Designing a minibinder for a DnaJ-like chaperone protein

The target, a DnaJ-like chaperone protein from Gammaproteobacteria: MDQLEAMLRGAYAGQAGGTSNYSTSQQIDDAYKVLGVSSEASDQEIKRAYRKLMSENHPDKLAGRGMPESMRDMAEERTREISHAYDVIKEARSKGH

The starting binder: SLSAEDKKVLKKTVKFNEDEMKSAIKEAELAAASGSPSPDDAEDKKDLKKAIKRNKKFRKKLN

A model of the two together, with the target as the first chain:
């Protein structure tokens, strides 16, 4: 279990406050949920889900008049969350197949 | 209307998203160069390029 790796990536995670008990297995499960795919999904399905989420992430919908500060923060966090989830899954699969 | 800070946040977000999509396109191109092209990769590359073009157009509006 690599808690240091989790901390280095944890700026986007809801556990970025430094809990050393947030396991690698839980991080991987959360990443699958972020991408909206099964943990049994093929590498190709995961790549497609990531690509779809990134291509559909339309910040111009957030540029509407009077964009709330909380919505602005959520848009930036969502983009980084998707990217982080994909990185987590890629690393997990390269390590353990 | 968008404040200067809102424009700055949106430019940063769009730029980050654009860079990630460019990386995904490069992955698909490397797969094709290694002799393992997939129809899904070609379709995704087309969609990603379209999204990048839309994001560049949006960034110009923020200037």
């Amino acid at each position: 279990m690599d808690q240091l790796e989790a901390m280095l990536r944890g700026a986007y995670a809801g556990q970025a406050g430094g809990t050393s008990n947030y396991s690698t297995s839980q991080q991987i499960d959360d990443a699958y949920k972020v991408l909206g795919v099964s943990s049994e999904a093929s590498d190709q399905e995961i790549k497609r889900a990531y690509r779809k989420l990134m291509s559909e992430n339309h910040p111009d919908k957030l540029a509407g008049r009077g964009m709330p500060e909380s919505m602005r923060d959520m848009a930036e966090e969502r983009t980084r969350e998707i990217s982080h989830a994909y990185d987590v899954i890629k690393e997990a699969r390269s390590k353990g197949h | 209307s968008l404040s200067a800070e809102d424009k700055k946040v949106l430019k940063k977000t769009v730029k980050f998203n654009e860079d990630e999509m460019k990386s995904a396109i490069k992955e698909a191109e490397l797969a094709a160069a290694s002799g393992s092209p997939s129809p899904d990769d070609a379709e995704d590359k087309k969609d990603l390029k379209k999204a990048i073009k839309r994001n560049k157009k949006f960034r110009k509006k923020l200037n």

The site is a mostly helical target surface spanning Q44 to S83, with basic residues (R48, R51, R72), acidic ones (D60, E76) and nonpolar ones (M54, P59, A63, M71). Every structure and binding verdict here is computed rather than measured. The starting binder, our current lead, has no reliably predicted placement on the target.

1. Problem: Binder E43 and R54, in helix 2, have no assignable contacts. Does E43Y+R54Q compromise recognition of the target? Solution: Yes, predicted recognition is compromised. The binder still finds no settled position, so contacts cannot explain why.

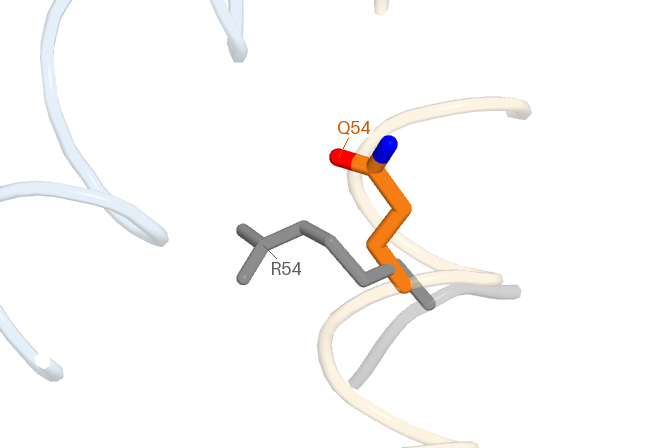
R54Q, with the old binder laid onto the new pose and the old side chain gray, the new orange and target residues blue (none is near enough here). Throughout, dashed lines are the polar contacts of just the one model drawn; a bond that most other predictions lack is treated as absent in the text.

2. Problem: Binder D41 and D44, in helix 2, likewise lack known partners. Does D41Q+D44R weaken binding? Solution: Yes, in the model it does. Placement stays uncertain, though a more positive helix may suit the target's arginines poorly.

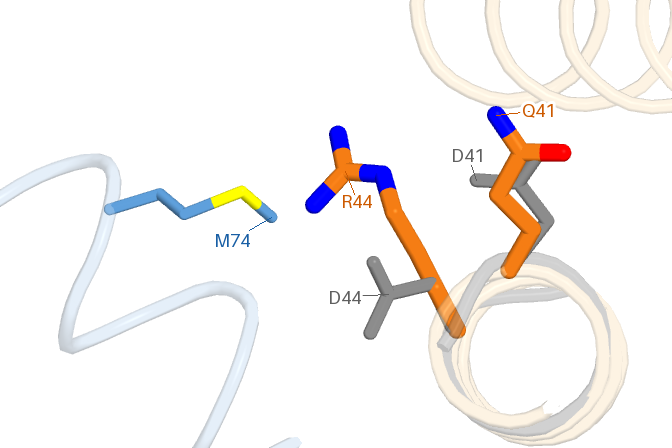
D41Q+D44R near target M74, with the old binder laid onto the new pose.

3. Problem: Binder E20 (helix 1) and A51 (helix 2) have no established contacts. Is E20D+A51L beneficial, detrimental or neutral? Solution: Detrimental, as predicted. No trustworthy interface emerges to supply a reason.

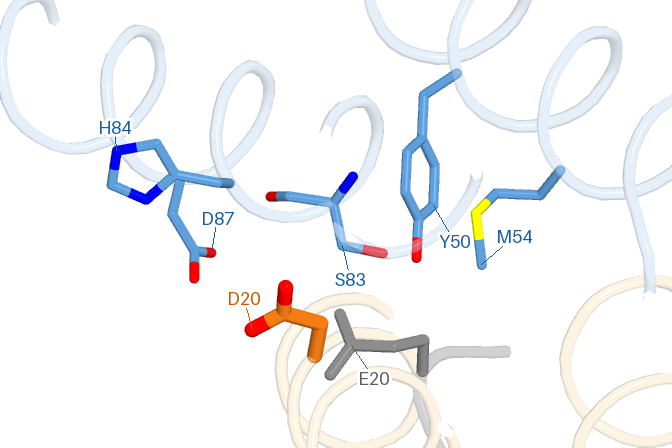
E20D with target Y50, M54, S83, H84 and D87.

4. Problem: Binder K12 and N17, in helix 1, also have no defined partners. Does K12R+N17Q compromise recognition? Solution: No, predicted recognition improves greatly, and this becomes the current lead. Binder R12 forms a salt bridge with target E76, despite nearby R80. Binder Q17 hydrogen-bonds to target T79 and the backbone of N57. Longer reach may anchor the helix, though neither replacement is tested alone.

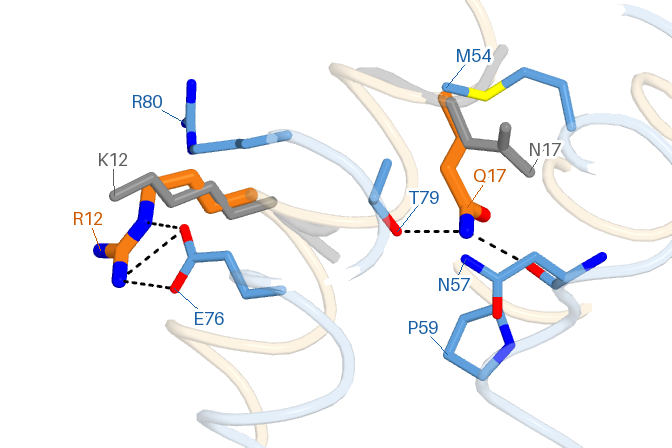
K12R+N17Q with target M54, N57, P59, E76, T79 and R80.

5. Problem: In helix 1, binder T13 grazes target A75, E76 and T79, while binder F16 rests against target T79, R80 and S83. Does T13D+F16Q weaken binding? Solution: Yes, it is expected to. Binder D13 sits against target E76, binder Q16 makes no lasting contact, and the salt bridges to target R72 and E76 vanish. Charge repulsion and lost aromatic packing probably contribute.

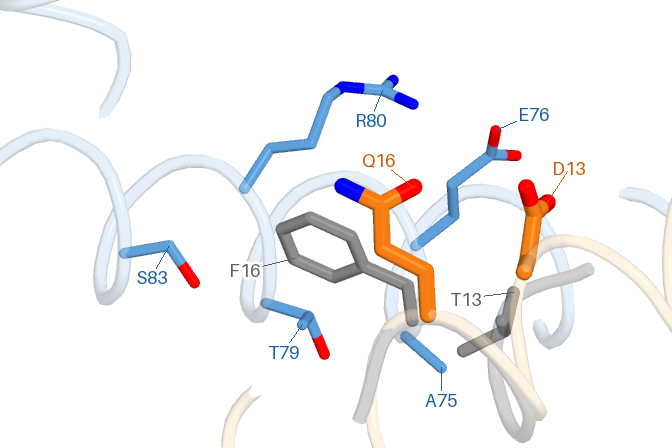
T13D+F16Q with target A75, E76, T79, R80 and S83.

6. Problem: Binder A24, in helix 1, brushes target Y50 and R51. Binder R54 touches target H58 and pairs with D60, close to K61. Is A24D+R54L beneficial, detrimental or neutral? Solution: Strongly detrimental in the prediction. The binder loses its defined placement. Leucine cannot keep the salt bridge, and aspartate may be costly to bury.

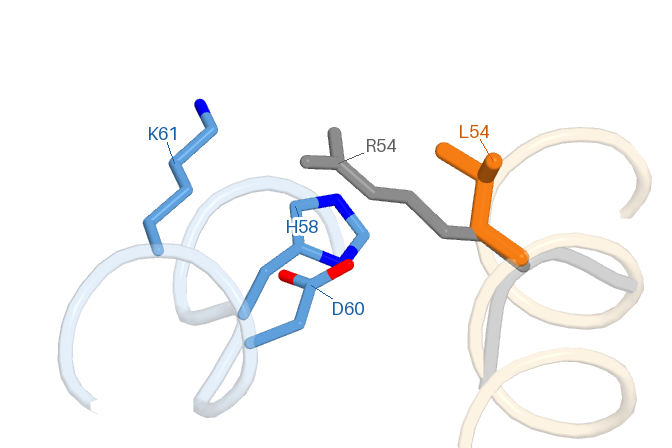
R54L laid onto the earlier pose, with target H58, D60 and K61.

7. Problem: Binder D6, in helix 1, forms a salt bridge with target R72. Binder D41 forms one with target R51 and hydrogen-bonds to Q44. Does D6A+D41N compromise recognition? Solution: Yes, predicted recognition suffers badly. No dependable pose remains, plausibly because both replacements remove a charge that complements an arginine.

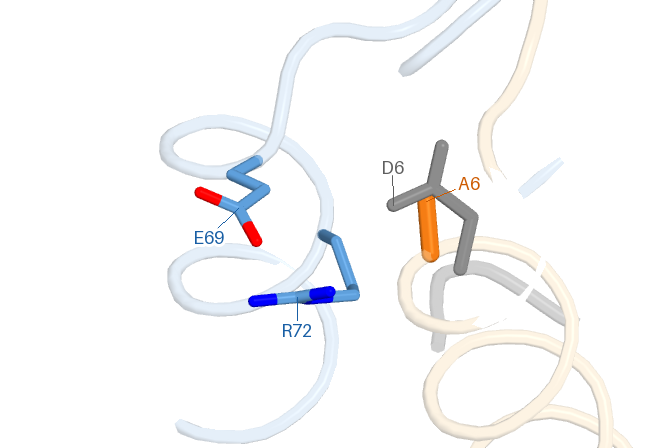
D6A with target E69 and R72.

8. Problem: In helix 1, binder L10 just reaches target P59, and binder A28 skims target R51. Does L10F+A28I weaken binding? Solution: No, it strengthens modelled binding and becomes the current lead. Binder F10 nestles among target P59, L62, A63 and M67, and binder I28 leans on target R51. Binder Q17 trades its hydrogen bond to target T79 for one to the M54 backbone. The larger nonpolar side chains probably fill spare room.

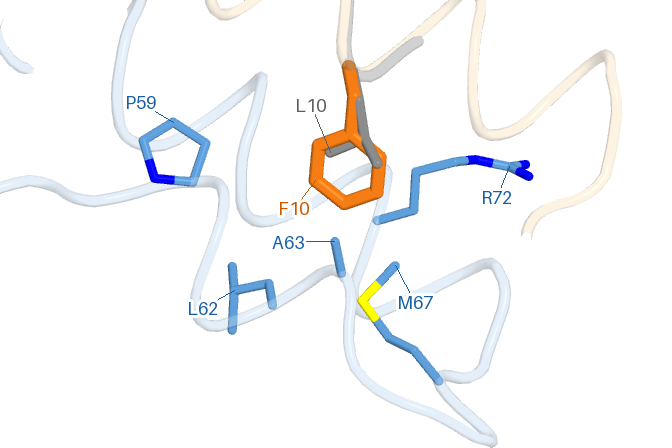
L10F with target P59, L62, A63, M67 and R72.

9. Problem: In helix 2, binder D40 pairs with target R48, while binder R54 hydrogen-bonds to target H58 and pairs with D60. Is D40S+R54M beneficial, detrimental or neutral? Solution: Highly detrimental, by computation. The pose becomes unreliable, perhaps because neither new side chain can form a salt bridge.

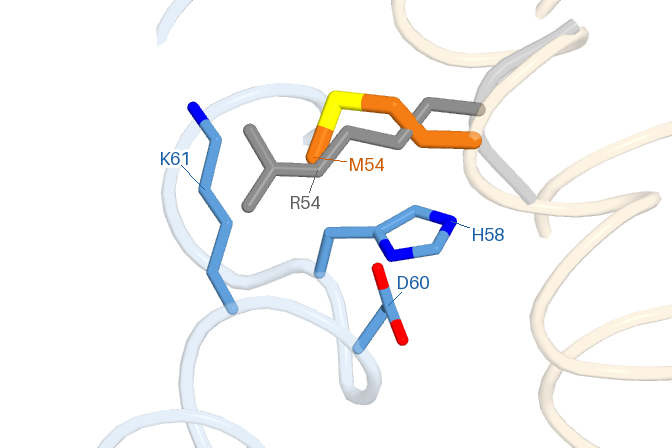
R54M with target H58, D60 and K61.

10. Problem: Binder L2, in the opening loop, touches target A63, and binder D44 forms salt bridges with target R48 and R51. Does L2M+D44N compromise recognition? Solution: Yes, severely in the model, which no longer places the binder with confidence. Asparagine keeps aspartate's shape without its charge, suggesting that charge matters, although L2M may contribute.

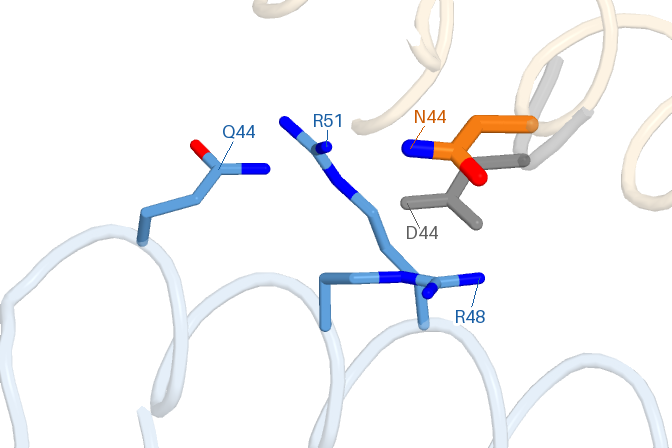
D44N laid onto the earlier pose, with target Q44, R48 and R51.

11. Problem: Binder L2 lies against target A63, and binder M21, in helix 1, against target M54. Does L2K+M21V weaken binding? Solution: Yes, predicted binding falls sharply, leaving no clear pose. Valine may be too short and suits a helix less well, while lysine brings charge to a nonpolar contact.

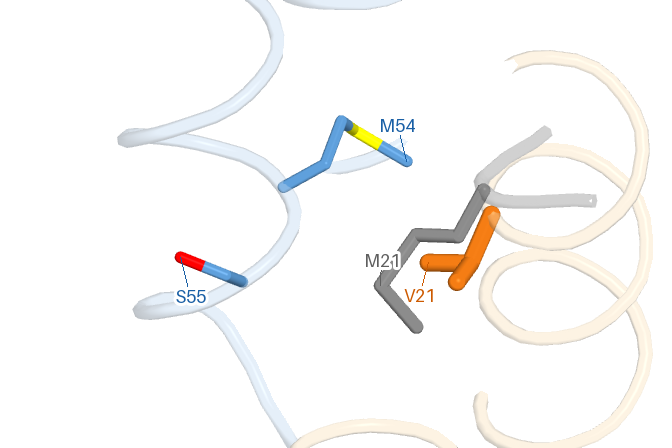
M21V with target M54 and S55.

12. Problem: In helix 1, binder S23 has no stable target contact, and binder A24 only grazes target Y50 and R51. Is S23G+A24M beneficial, detrimental or neutral? Solution: Beneficial in the model, and it becomes the current lead. Binder G23 stays out of contact, while binder M24 spreads across target Y50, R51 and M54. Binder F10 shifts toward target M71, and binder L2 leaves target A63. Methionine's added packing is the likelier cause, though it is not isolated.

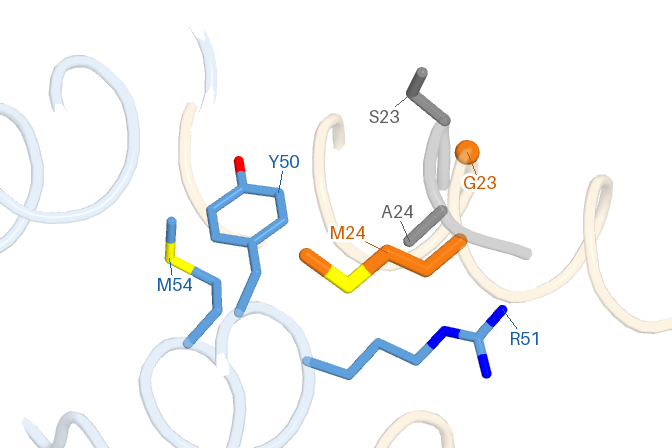
S23G+A24M with target Y50, R51 and M54.

13. Problem: Binder K11 (helix 1) and K46 (helix 2) make no persistent target contact. Does K11R+K46R compromise recognition? Solution: No, predicted recognition is essentially unaffected, and the current lead stays. Neither arginine engages the target, and the charge is preserved, which probably explains the tolerance.

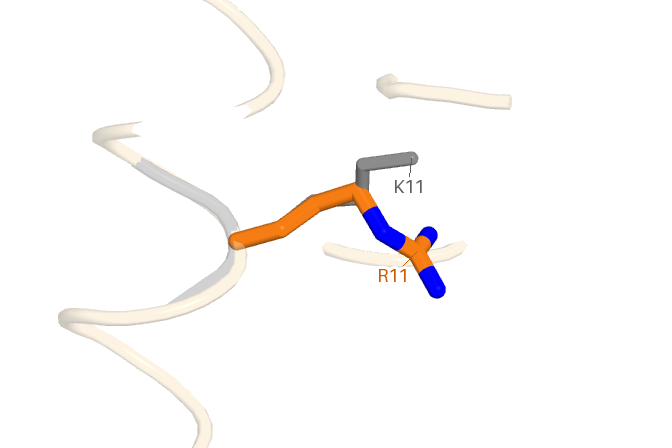
K11R, with no target residue near enough to draw.

14. Problem: Binder P37, in the loop between the helices, and binder K46 have no regular target partners. Does P37A+K46R weaken binding? Solution: No, modelled binding looks unaffected, and the current lead is kept. Both new side chains remain off the interface, presumably leaving it undisturbed.

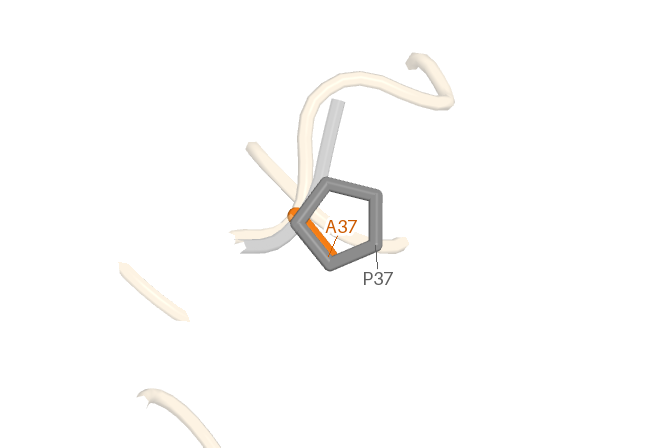
P37A, with no target residue within drawing range.

15. Problem: In helix 1, binder E5 brushes target R72, and binder T13 fits against target P59, E76 and T79. Is E5D+T13W beneficial, detrimental or neutral? Solution: Very detrimental, according to the prediction. Binder D5 loses touch, while binder W13 adds target L62, A75 and a hydrogen bond to T79. However, binder F10 leaves target M71 and A75, and binder D6 leaves target P68. The bulky ring may displace its neighbors, but contacts alone do not explain so large a drop.

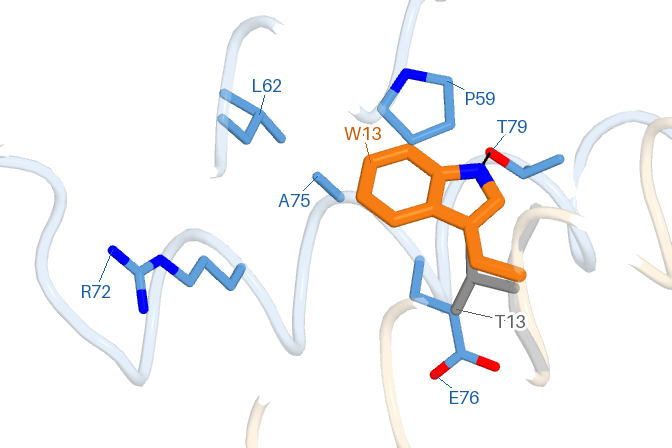
T13W with target P59, L62, R72, A75, E76 and T79.

16. Problem: In helix 1, binder E20 hydrogen-bonds to target Y50, and binder M24 covers target Y50, R51 and M54. Does E20H+M24Q compromise recognition? Solution: Yes, computed recognition is compromised. Binder H20 bonds to target S83 instead, and binder Q24 gains a hydrogen bond to target R51 but loses M54. Binder F10 again leaves target M71 and A75. The new polar bonds apparently do not repay the lost packing.

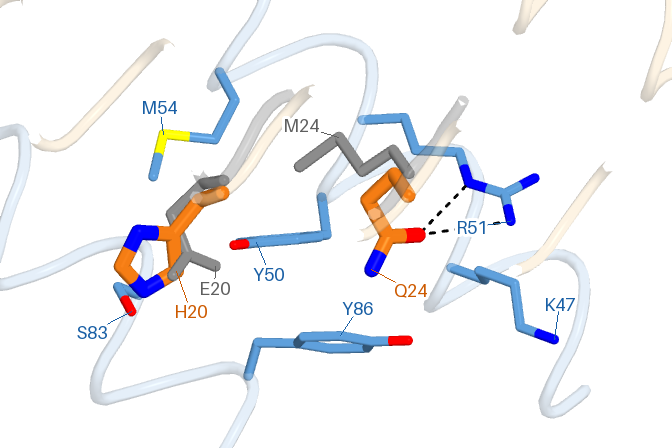
E20H+M24Q with target K47, Y50, R51, M54, S83 and Y86.

The best design overall is design 12, which carries L10F+K12R+N17Q+S23G+A24M+A28I and is predicted to bind far better than the start: SLSAEDKKVFKRTVKFQEDEMKGMIKEIELAAASGSPSPDDAEDKKDLKKAIKRNKKFRKKLN

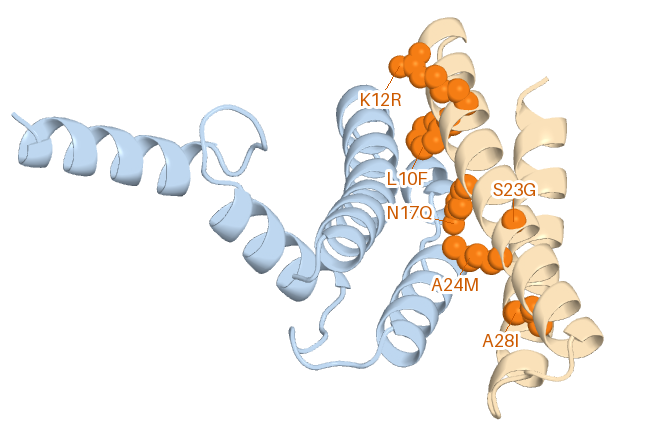
The final complex, with the target pale blue, the binder pale orange and side chains that differ from the start as orange spheres.

What does this target want? Since replacements come in pairs, individual roles are inferred. Along binder helix 1, the predictions favor substantial nonpolar side chains: F10 against target A63, M71 and A75, F16 against target T79 and S83, and M21, M24 and I28 over the target's Y50 to S55 stretch. Binder position 13 appears to suit a small, uncharged residue. Binder Q17 supplies an amide for the backbone of target M54 and N57, and binder E20 a hydrogen bond to target Y50.

The predictions also favor matched charges: binder D6 with target R72, binder R12 with target E76, and binder D40, D41, E43 and D44 with target R48 and R51. Binder R54 is best kept beside target H58 and D60. Binder positions 11, 37 and 46 tolerate the replacements tried. The models argue against neutralizing the paired acids, placing an acid or a bulky ring at binder position 13, and shortening the nonpolar contacts or making them polar.